User: What surface of the target, a bacterial tRNA-binding protein, does this nanobody cover?

Target: MASIDDFQALDIRAGTITASKDFPEAVKPAYQLWIDFGEALGQKKSSAQLTDLYTKEELIGKQVLAVVNFPDRQIAGFRSEVLVLGLYSENGVVLIQPDKQIYNGSKLG

Starting nanobody: EVQLVESGGGLVQTGDSLRLSCAASGSTSGIDAMAWFRQAPGKQRELVARVYNSGSIQYADFAKVRFTISRDTAKQTVYLQMSSLRPEDTAVYYCAVNVFLVDYWGQGTQVTVSS

This is the structural model for those sequences.
């Protein structure tokens, strides 16, 4: 059973994808993403397993939610700094997005 | 933590076959995918083949005909059967696994194919 303290321990923010690249060195298919989280947090990088349902081009400009307070993960030559949130479906991972445009860096609560 | 130990590499001649093995140990219950990658001198590491926990398999184009990946789920071991080897297959071959957000890598095993 999770507690409210468990929920509050995660720092989840909205950000906008500003760049995306193929990531052929990842063990599971993934894109490298650059995400703007506003002035305070700045730009962060993520490895995200979104290749089934999204082209890398269509991801640019989308707002996403990501956990920003996990330790970084080094994957080959790429440092993954945040975990982009998604939902598992039969056809692939579906992004979670804010319902309306919001400032980058806005906190999930 | 997951530890990976590759074996089966070596020096062979063009046309030969080799079977690479990779045993995973430690916290292996969460492994989603196991894969072989290779890296030739001066080149980027590239996928050879991957197998998902579901049994689904993907091969790089160069590997589709000549290489076969397989997995023994009881032993948490992944194999790469390489046939009709060519000098351009010379590389360090790495075993890798994915557990949730984390990729784990072996130390690599050298495969050298002489003409």
């Amino acid at each position: 059973m999770a507690s409210i303290d468990d929920f509050q321990a995660l720092d989840i923010r909205a950000g906008t994808i500003t760049a995306s690249k193929d990531f052929p060195e990842a063990v599971k298919p993934a894109y490298q993403l650059w995400i703007d989280f506003g002035e305070a947090l700045g730009q962060k990088k993520s490895s995200a397993q979104l290749t089934d349902l999204y082209t890398k081009e269509e991801l640019i400009g989308k707002q996403v939610l990501a956990v920003v307070n996990f330790p970084d993960r080094q994957i080959a030559g790429f440092r993954s700094e945040v975990l982009v949130l998604g939902l598992y479906s039969e056809n692939g991972v579906v992004l979670i997005q804010p319902d309306k445009q919001i400032y980058n860096g806005s906190k999930l609560g | 933590e997951v530890q990976l130990v590759e074996s089966g590499g070596g020096l062979v001649q063009t046309g030969d076959s080799l079977r690479l093995s990779c045993a995973a140990s430690g916290s292996t219950s969460g492994i989603d995918a196991m894969a072989w990658f290779r890296q030739a001198p001066g080149k980027q590491r590239e996928l050879v083949a991957r197998v998902y926990n579901s049994g689904s398999i993907q091969y790089a184009d160069f590997a589709k005909v000549r290489f076969t990946i397989s997995r023994d789920t009881a032993k948490q071991t992944v194999y790469l059967q390489m046939s009709s080897l060519r000098p351009e297959d010379t590389a360090v071959y790495y075993c890798a696994v994915n557990v949730f957000l984390v990729d784990y890598w072996g130390q690599g095993t050298q495969v050298t194919v002489s003409s």

Model: It mainly covers the target loop holding E25, A26, V27, K28 and P29, and also reaches target L83. Numbering runs sequentially along each chain, with no antibody scheme. All structures and changes in binding here are predictions, not measurements.

User: Each trial mutates the nanobody and is compared with the running best. Its CDR3 residue L101 rests against target L83. So if I introduce L101→I, does predicted binding go down?

Model: No, it goes up, and this becomes the running best. I101 keeps the L83 contact, and adds packing and a backbone hydrogen bond with target R73. Branching closer to the backbone may settle the loop against both residues.

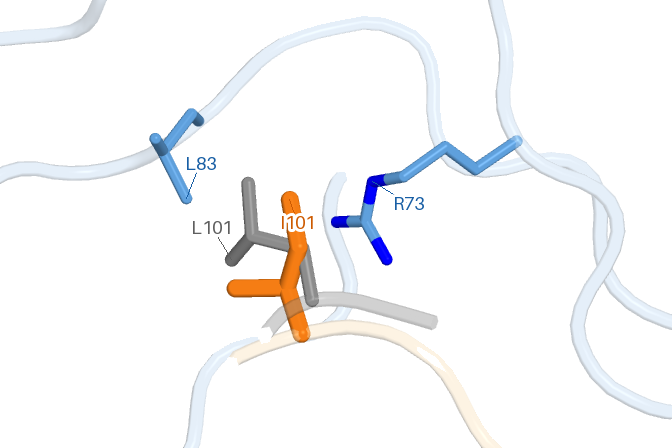
L101→I beside target R73 and L83, with the old side chain gray, the new one orange and target residues blue. Only one of the repeated predictions is pictured each time, with dashes for its possible hydrogen bonds; some don't hold up in repeat predictions, and the text doesn't count them.

User: F100, in CDR3, only grazes target Q49 and Y88. Does F100→Q make this a better binder?

Model: No, a worse one in the prediction. Q100 makes a backbone hydrogen bond to target Q49, but that apparently cannot make up for losing the ring.

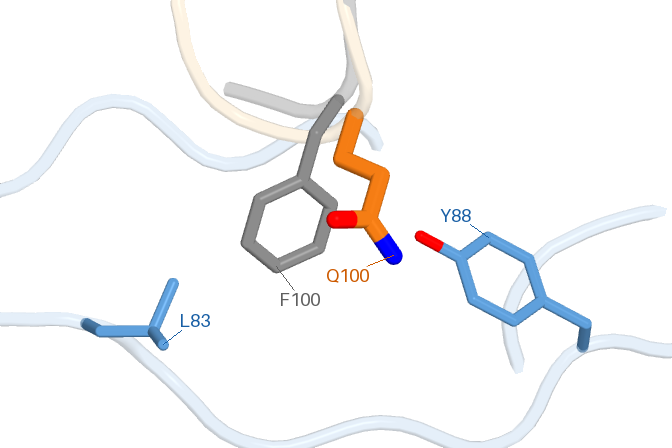
F100→Q with target L83 and Y88.

User: R50, in CDR2, hydrogen-bonds to the backbone of target A26 and V27 and lies against P29. A96, in CDR3, brushes V27. Would R50→W with A96→F help or hurt the interaction?

Model: Hurt, and badly, by prediction. The model finds no reliable pose. Two large rings may crowd the target loop, but this trial cannot separate their effects.

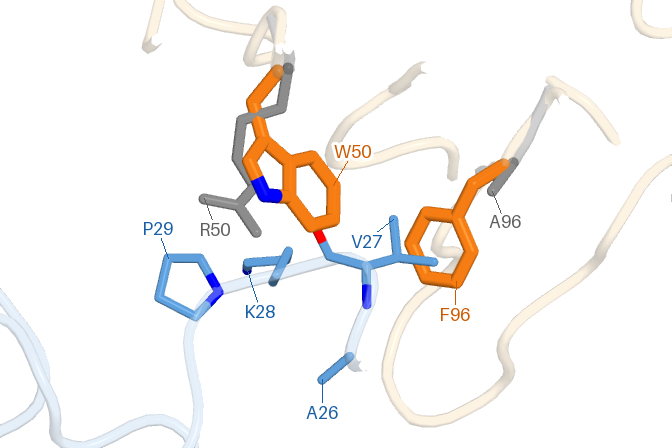
R50→W and A96→F laid onto the earlier pose, with target A26, V27, K28 and P29.

User: A33, in CDR1, touches target K28. If I introduce A33→V, does binding go down?

Model: No, it is predicted to rise, and V33 joins I101 in the running best. Valine touches both target V27 and K28, probably filling space that alanine leaves empty. Elsewhere, the binder's F100 gains a backbone hydrogen bond to target Q49, while its Y52 loses contact with K28.

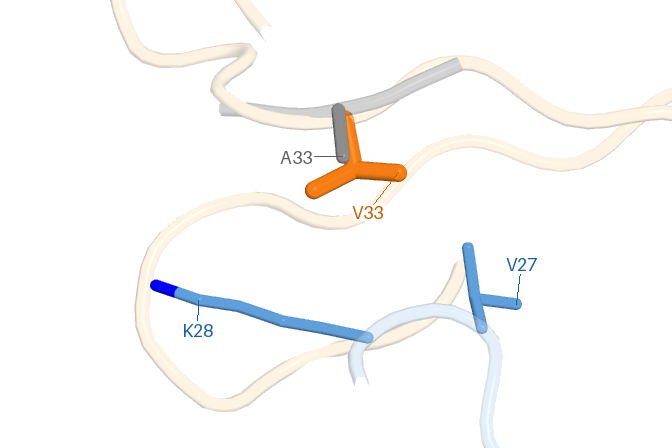
A33→V with target V27 and K28.

User: F100 now has that backbone bond to target Q49. Does F100→I improve the binder?

Model: No, predicted binding is weaker. I100 keeps the bond, so the contacts don't explain the drop. Being hydrophobic seems not to be enough here.

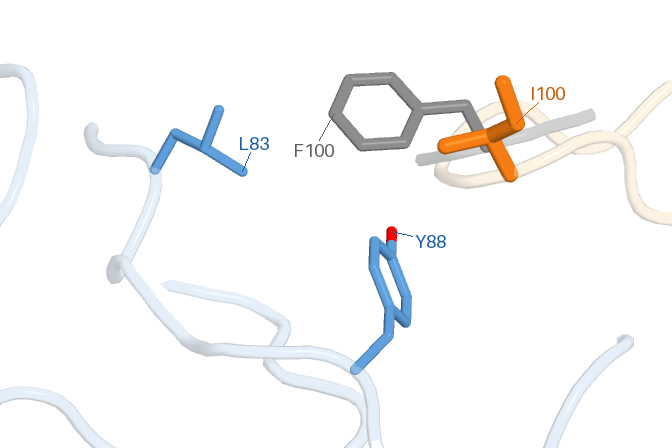
F100→I with target L83 and Y88.

User: Y52, in CDR2, leans on target P29. Would Y52→Q help or hurt?

Model: Neither, really, in the model, so Y52 stays. Glutamine also lies against P29, suggesting that this contact doesn't require an aromatic ring.

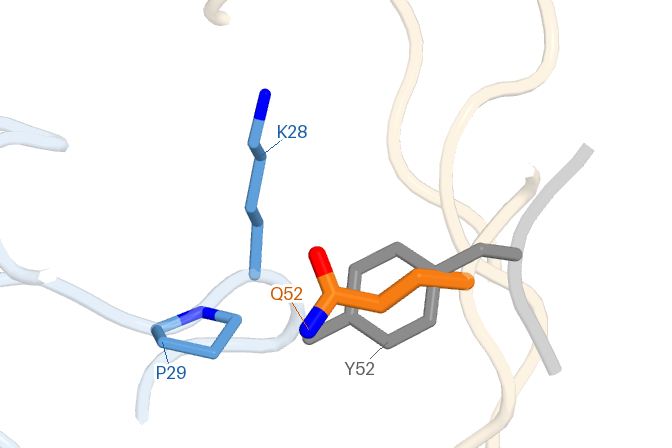
Y52→Q with target K28 and P29.

User: Back at F100, with its backbone bond to target Q49, does binding go down with F100→M?

Model: Yes, it is predicted to drop. The bond again survives, as a main-chain contact can. A flexible hydrophobic chain seems a poor substitute for a flat, rigid ring.

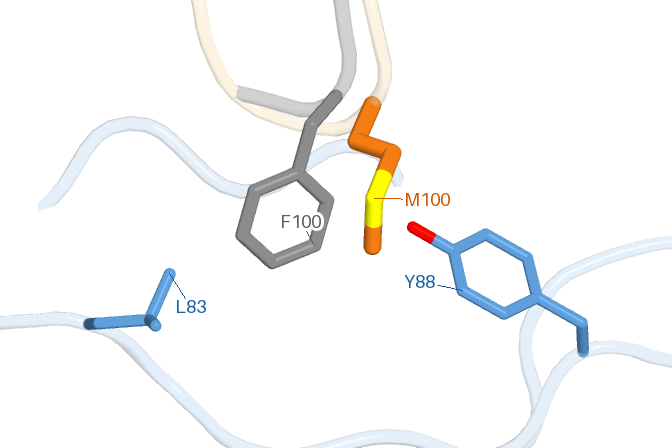
F100→M with target L83 and Y88.

User: A96 now sits against target V27. Does A96→F alone make a better binder?

Model: No, a far worse one by prediction, with no dependable pose. There is probably no room for a ring where the binder meets V27. This mutation could account for the earlier result with R50→W, whose own effect remains unknown.

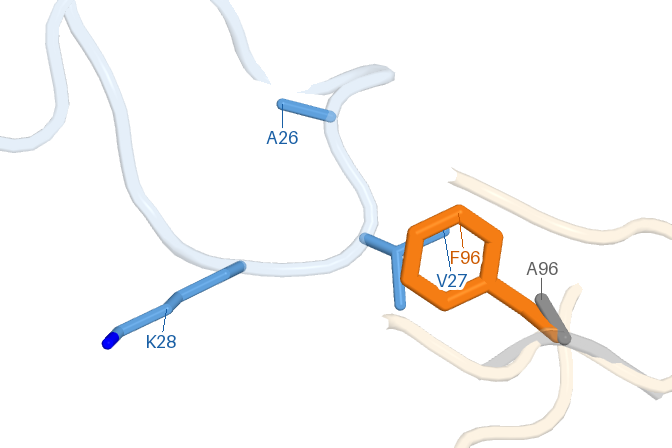
A96→F laid onto the earlier pose, with target A26, V27 and K28.

User: I101 touches target R73 and L83, with a backbone bond to R73. D103, also in CDR3, contacts target V27 and hydrogen-bonds to its backbone. Would I101→V with D103→Y help or hurt?

Model: Hurt greatly, the prediction says, and no trustworthy pose emerges. Valine shortens one contact residue while tyrosine replaces a compact hydrogen-bond acceptor with a bulky ring. Either or both could be responsible.

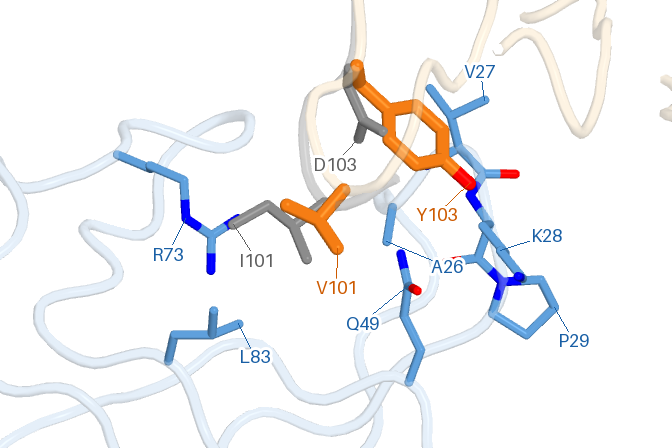
I101→V and D103→Y laid onto the earlier pose, with target residues including V27, R73 and L83.

User: V97, in CDR3, hardly reaches target V27. If I introduce V97→I, does binding go down?

Model: No, it holds steady in the model, and V97 stays. Isoleucine skims V27 just as lightly, so its extra carbon probably adds little to the interface.

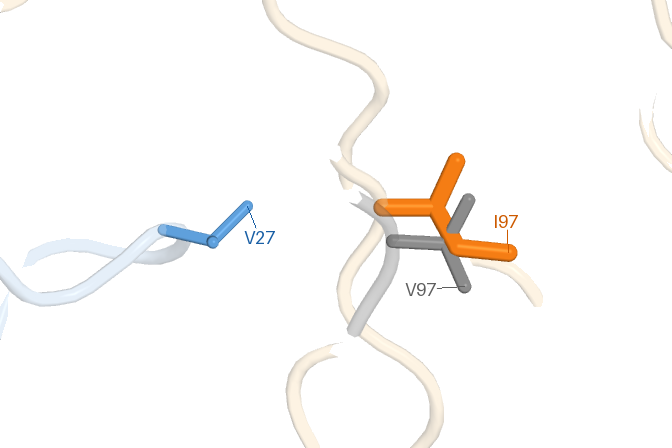
V97→I with target V27.

User: Y52 lies against target P29, and CDR3's V102 has no lasting target contact. Does Y52→F with V102→D make a better binder?

Model: Yes, by prediction it does, and both enter the running best. F52 keeps the P29 contact, and D102 forms a salt bridge with target R73. That charge pairing is a plausible source of the gain, but neither mutation is tested alone.

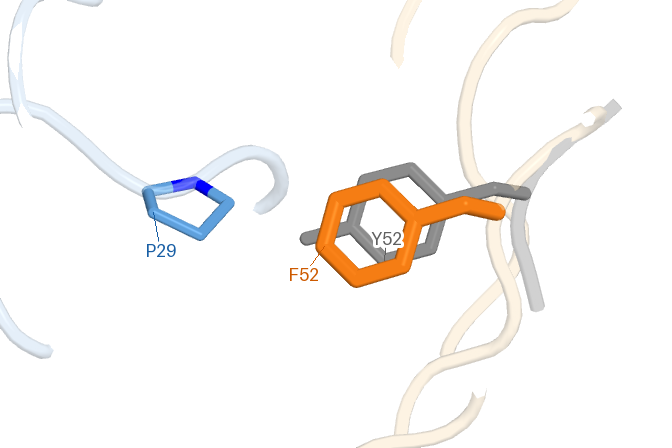
Y52→F with target P29.

User: F100 still makes its backbone bond to target Q49. Would F100→V help or hurt?

Model: Hurt, as modelled. The bond persists, so the contacts again offer no explanation. Perhaps the ring shapes CDR3 or covers nearby target surface in a way smaller side chains cannot.

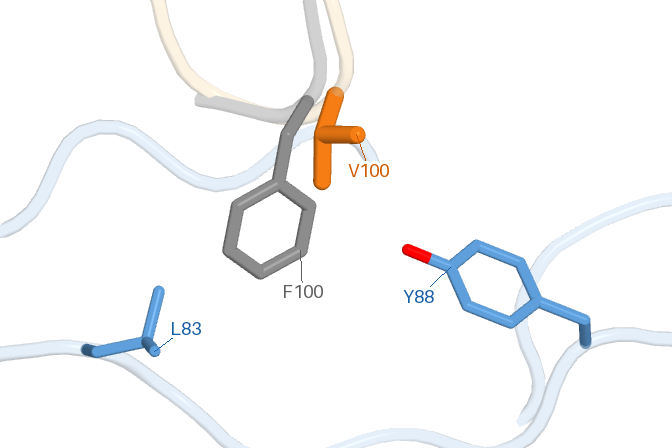
F100→V with target L83 and Y88.

User: R50 bonds to the backbone of target A26 and V27 and touches P29. If I introduce R50→T, does binding go down?

Model: Yes, predicted binding drops. T50 makes no stable target contact, probably because it is too short. The binder's F37 also loses target E25, and its I101 loses target L83, suggesting that arginine helps seat the wider interface.

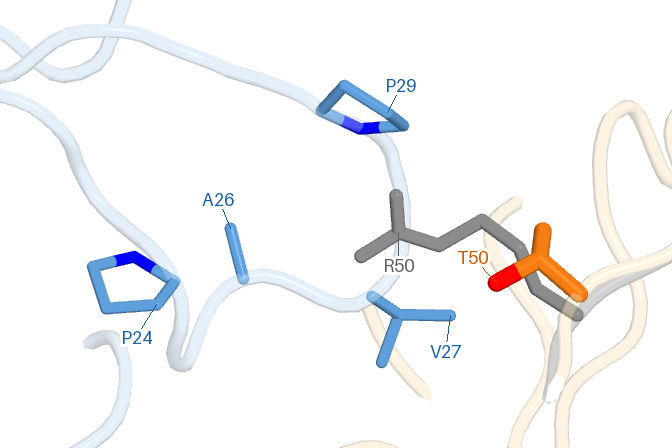
R50→T with target P24, A26, V27 and P29.

User: D102 has its salt bridge to target R73. Does D102→Y make a better binder?

Model: No, it's predicted to be about the same, so D102 stays. Tyrosine lies against R73 instead. Arginine can pair with an acid or pack with a ring, and here the two seem comparable.

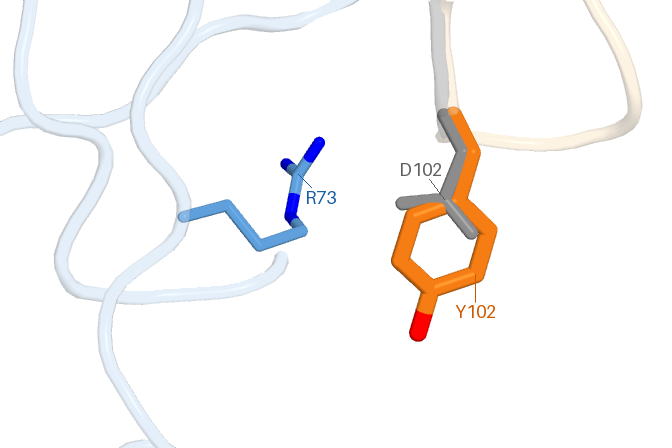
D102→Y with target R73.

User: Given R50's bonds to the backbone of target A26 and V27, and its contact with P29, would R50→H help or hurt?

Model: Hurt severely, in the prediction. H50 still touches P29 but loses the hydrogen bonds, and the binder's V33 loses target V27. Like threonine, histidine probably lacks the reach to donate hydrogen bonds to the loop's carbonyls.

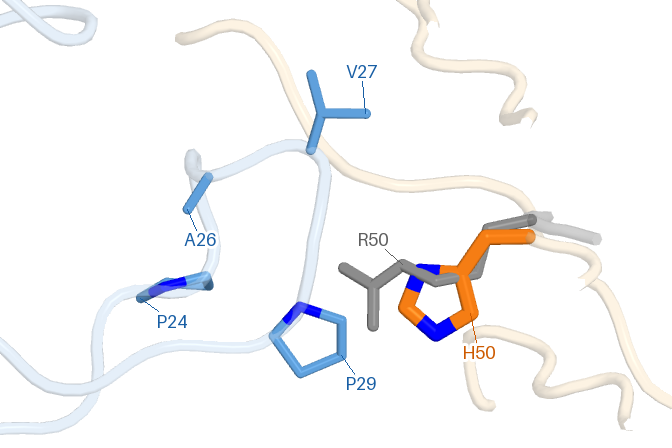
R50→H with target P24, A26, V27 and P29.

User: I101 rests on target R73 and L83, while D103 touches target V27 and bonds to its backbone. If I introduce I101→Y with D103→Y, does binding go down?

Model: Yes, it is predicted to fall sharply. Y101 touches target Q49 and L83 but leaves R73. Y103 touches target A26, V27 and I75, and bonds to the backbone of K28 instead of V27. The binder's F100 loses its bond to Q49. The rings may push CDR3 out of place despite their new contacts. Both pairs containing D103→Y fare badly, which makes it a suspect without isolating it.

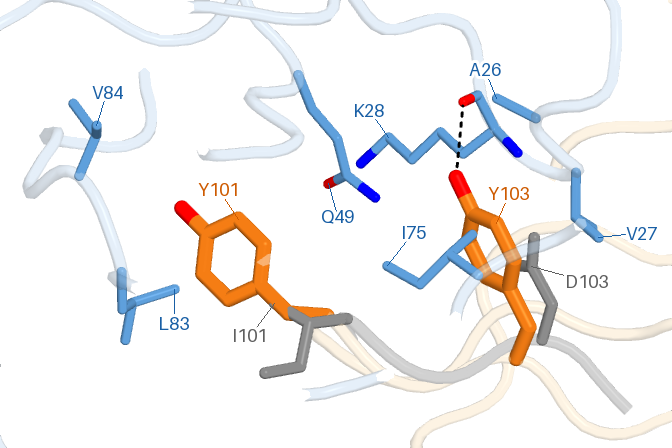
I101→Y and D103→Y with target residues including V27, K28, Q49, I75 and L83.

User: V97 brushes target V27, and F100 has its backbone bond to target Q49. Does V97→S with F100→N make a better binder?

Model: No, a much worse one by prediction. Both positions keep those contacts, and the binder's R50 gains packing with V27, but its D103 loses the bond to V27's backbone. Two small polar replacements may loosen CDR3, though their shares cannot be separated.

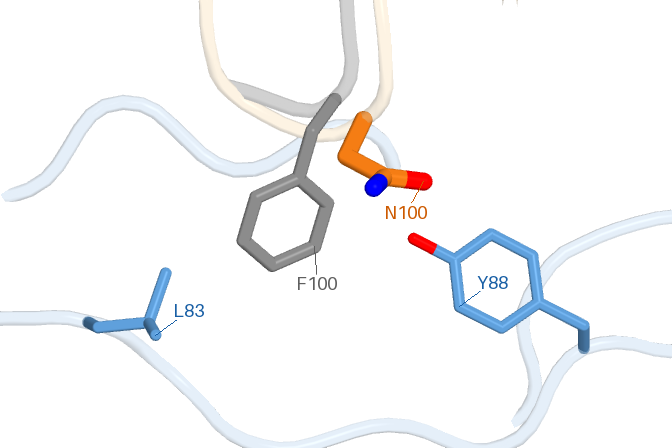
F100→N with target L83 and Y88.

User: Which design comes out best overall?

Model: The one carrying A33→V, Y52→F, L101→I and V102→D. It is predicted to bind far better than the start, with a confidently modelled interface.

Final nanobody: EVQLVESGGGLVQTGDSLRLSCAASGSTSGIDVMAWFRQAPGKQRELVARVFNSGSIQYADFAKVRFTISRDTAKQTVYLQMSSLRPEDTAVYYCAVNVFIDDYWGQGTQVTVSS

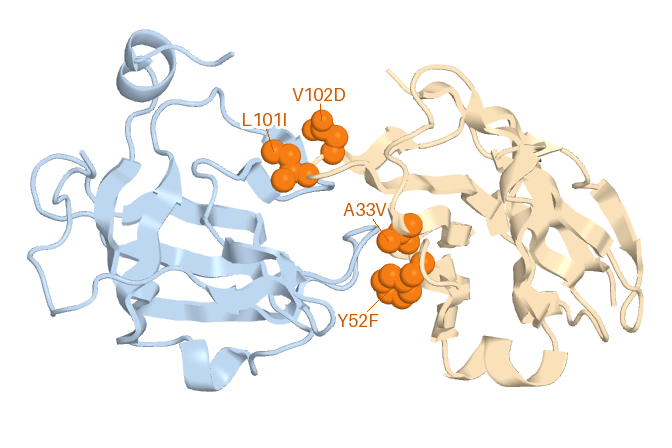
The final complex, with the target pale blue, the binder pale orange and side chains that differ from the start as orange spheres.

User: What does this target want from a binder?

Model: The predictions favor a close fit around target V27, which meets the binder's V33, F37, A96, N98, D103 and W105. Valine suits position 33 better than alanine, while 96 seems to need a small side chain. The loop's backbone takes hydrogen bonds from long R50 and compact D103. The binder's D32 pairs with target K28 throughout, though it is never varied.

On the neighboring patch, the predictions favor isoleucine over leucine at binder position 101, against target R73 and L83, and either aspartate or tyrosine at 102, facing R73. Phenylalanine at 100 beats every replacement tried, despite its sparse contacts. Position 52 tolerates several side chains against target P29, and 97 takes valine or isoleucine.

They argue against shortening R50, placing a bulky ring at 96 or removing the ring at 100 and, less certainly, against tyrosine at 103.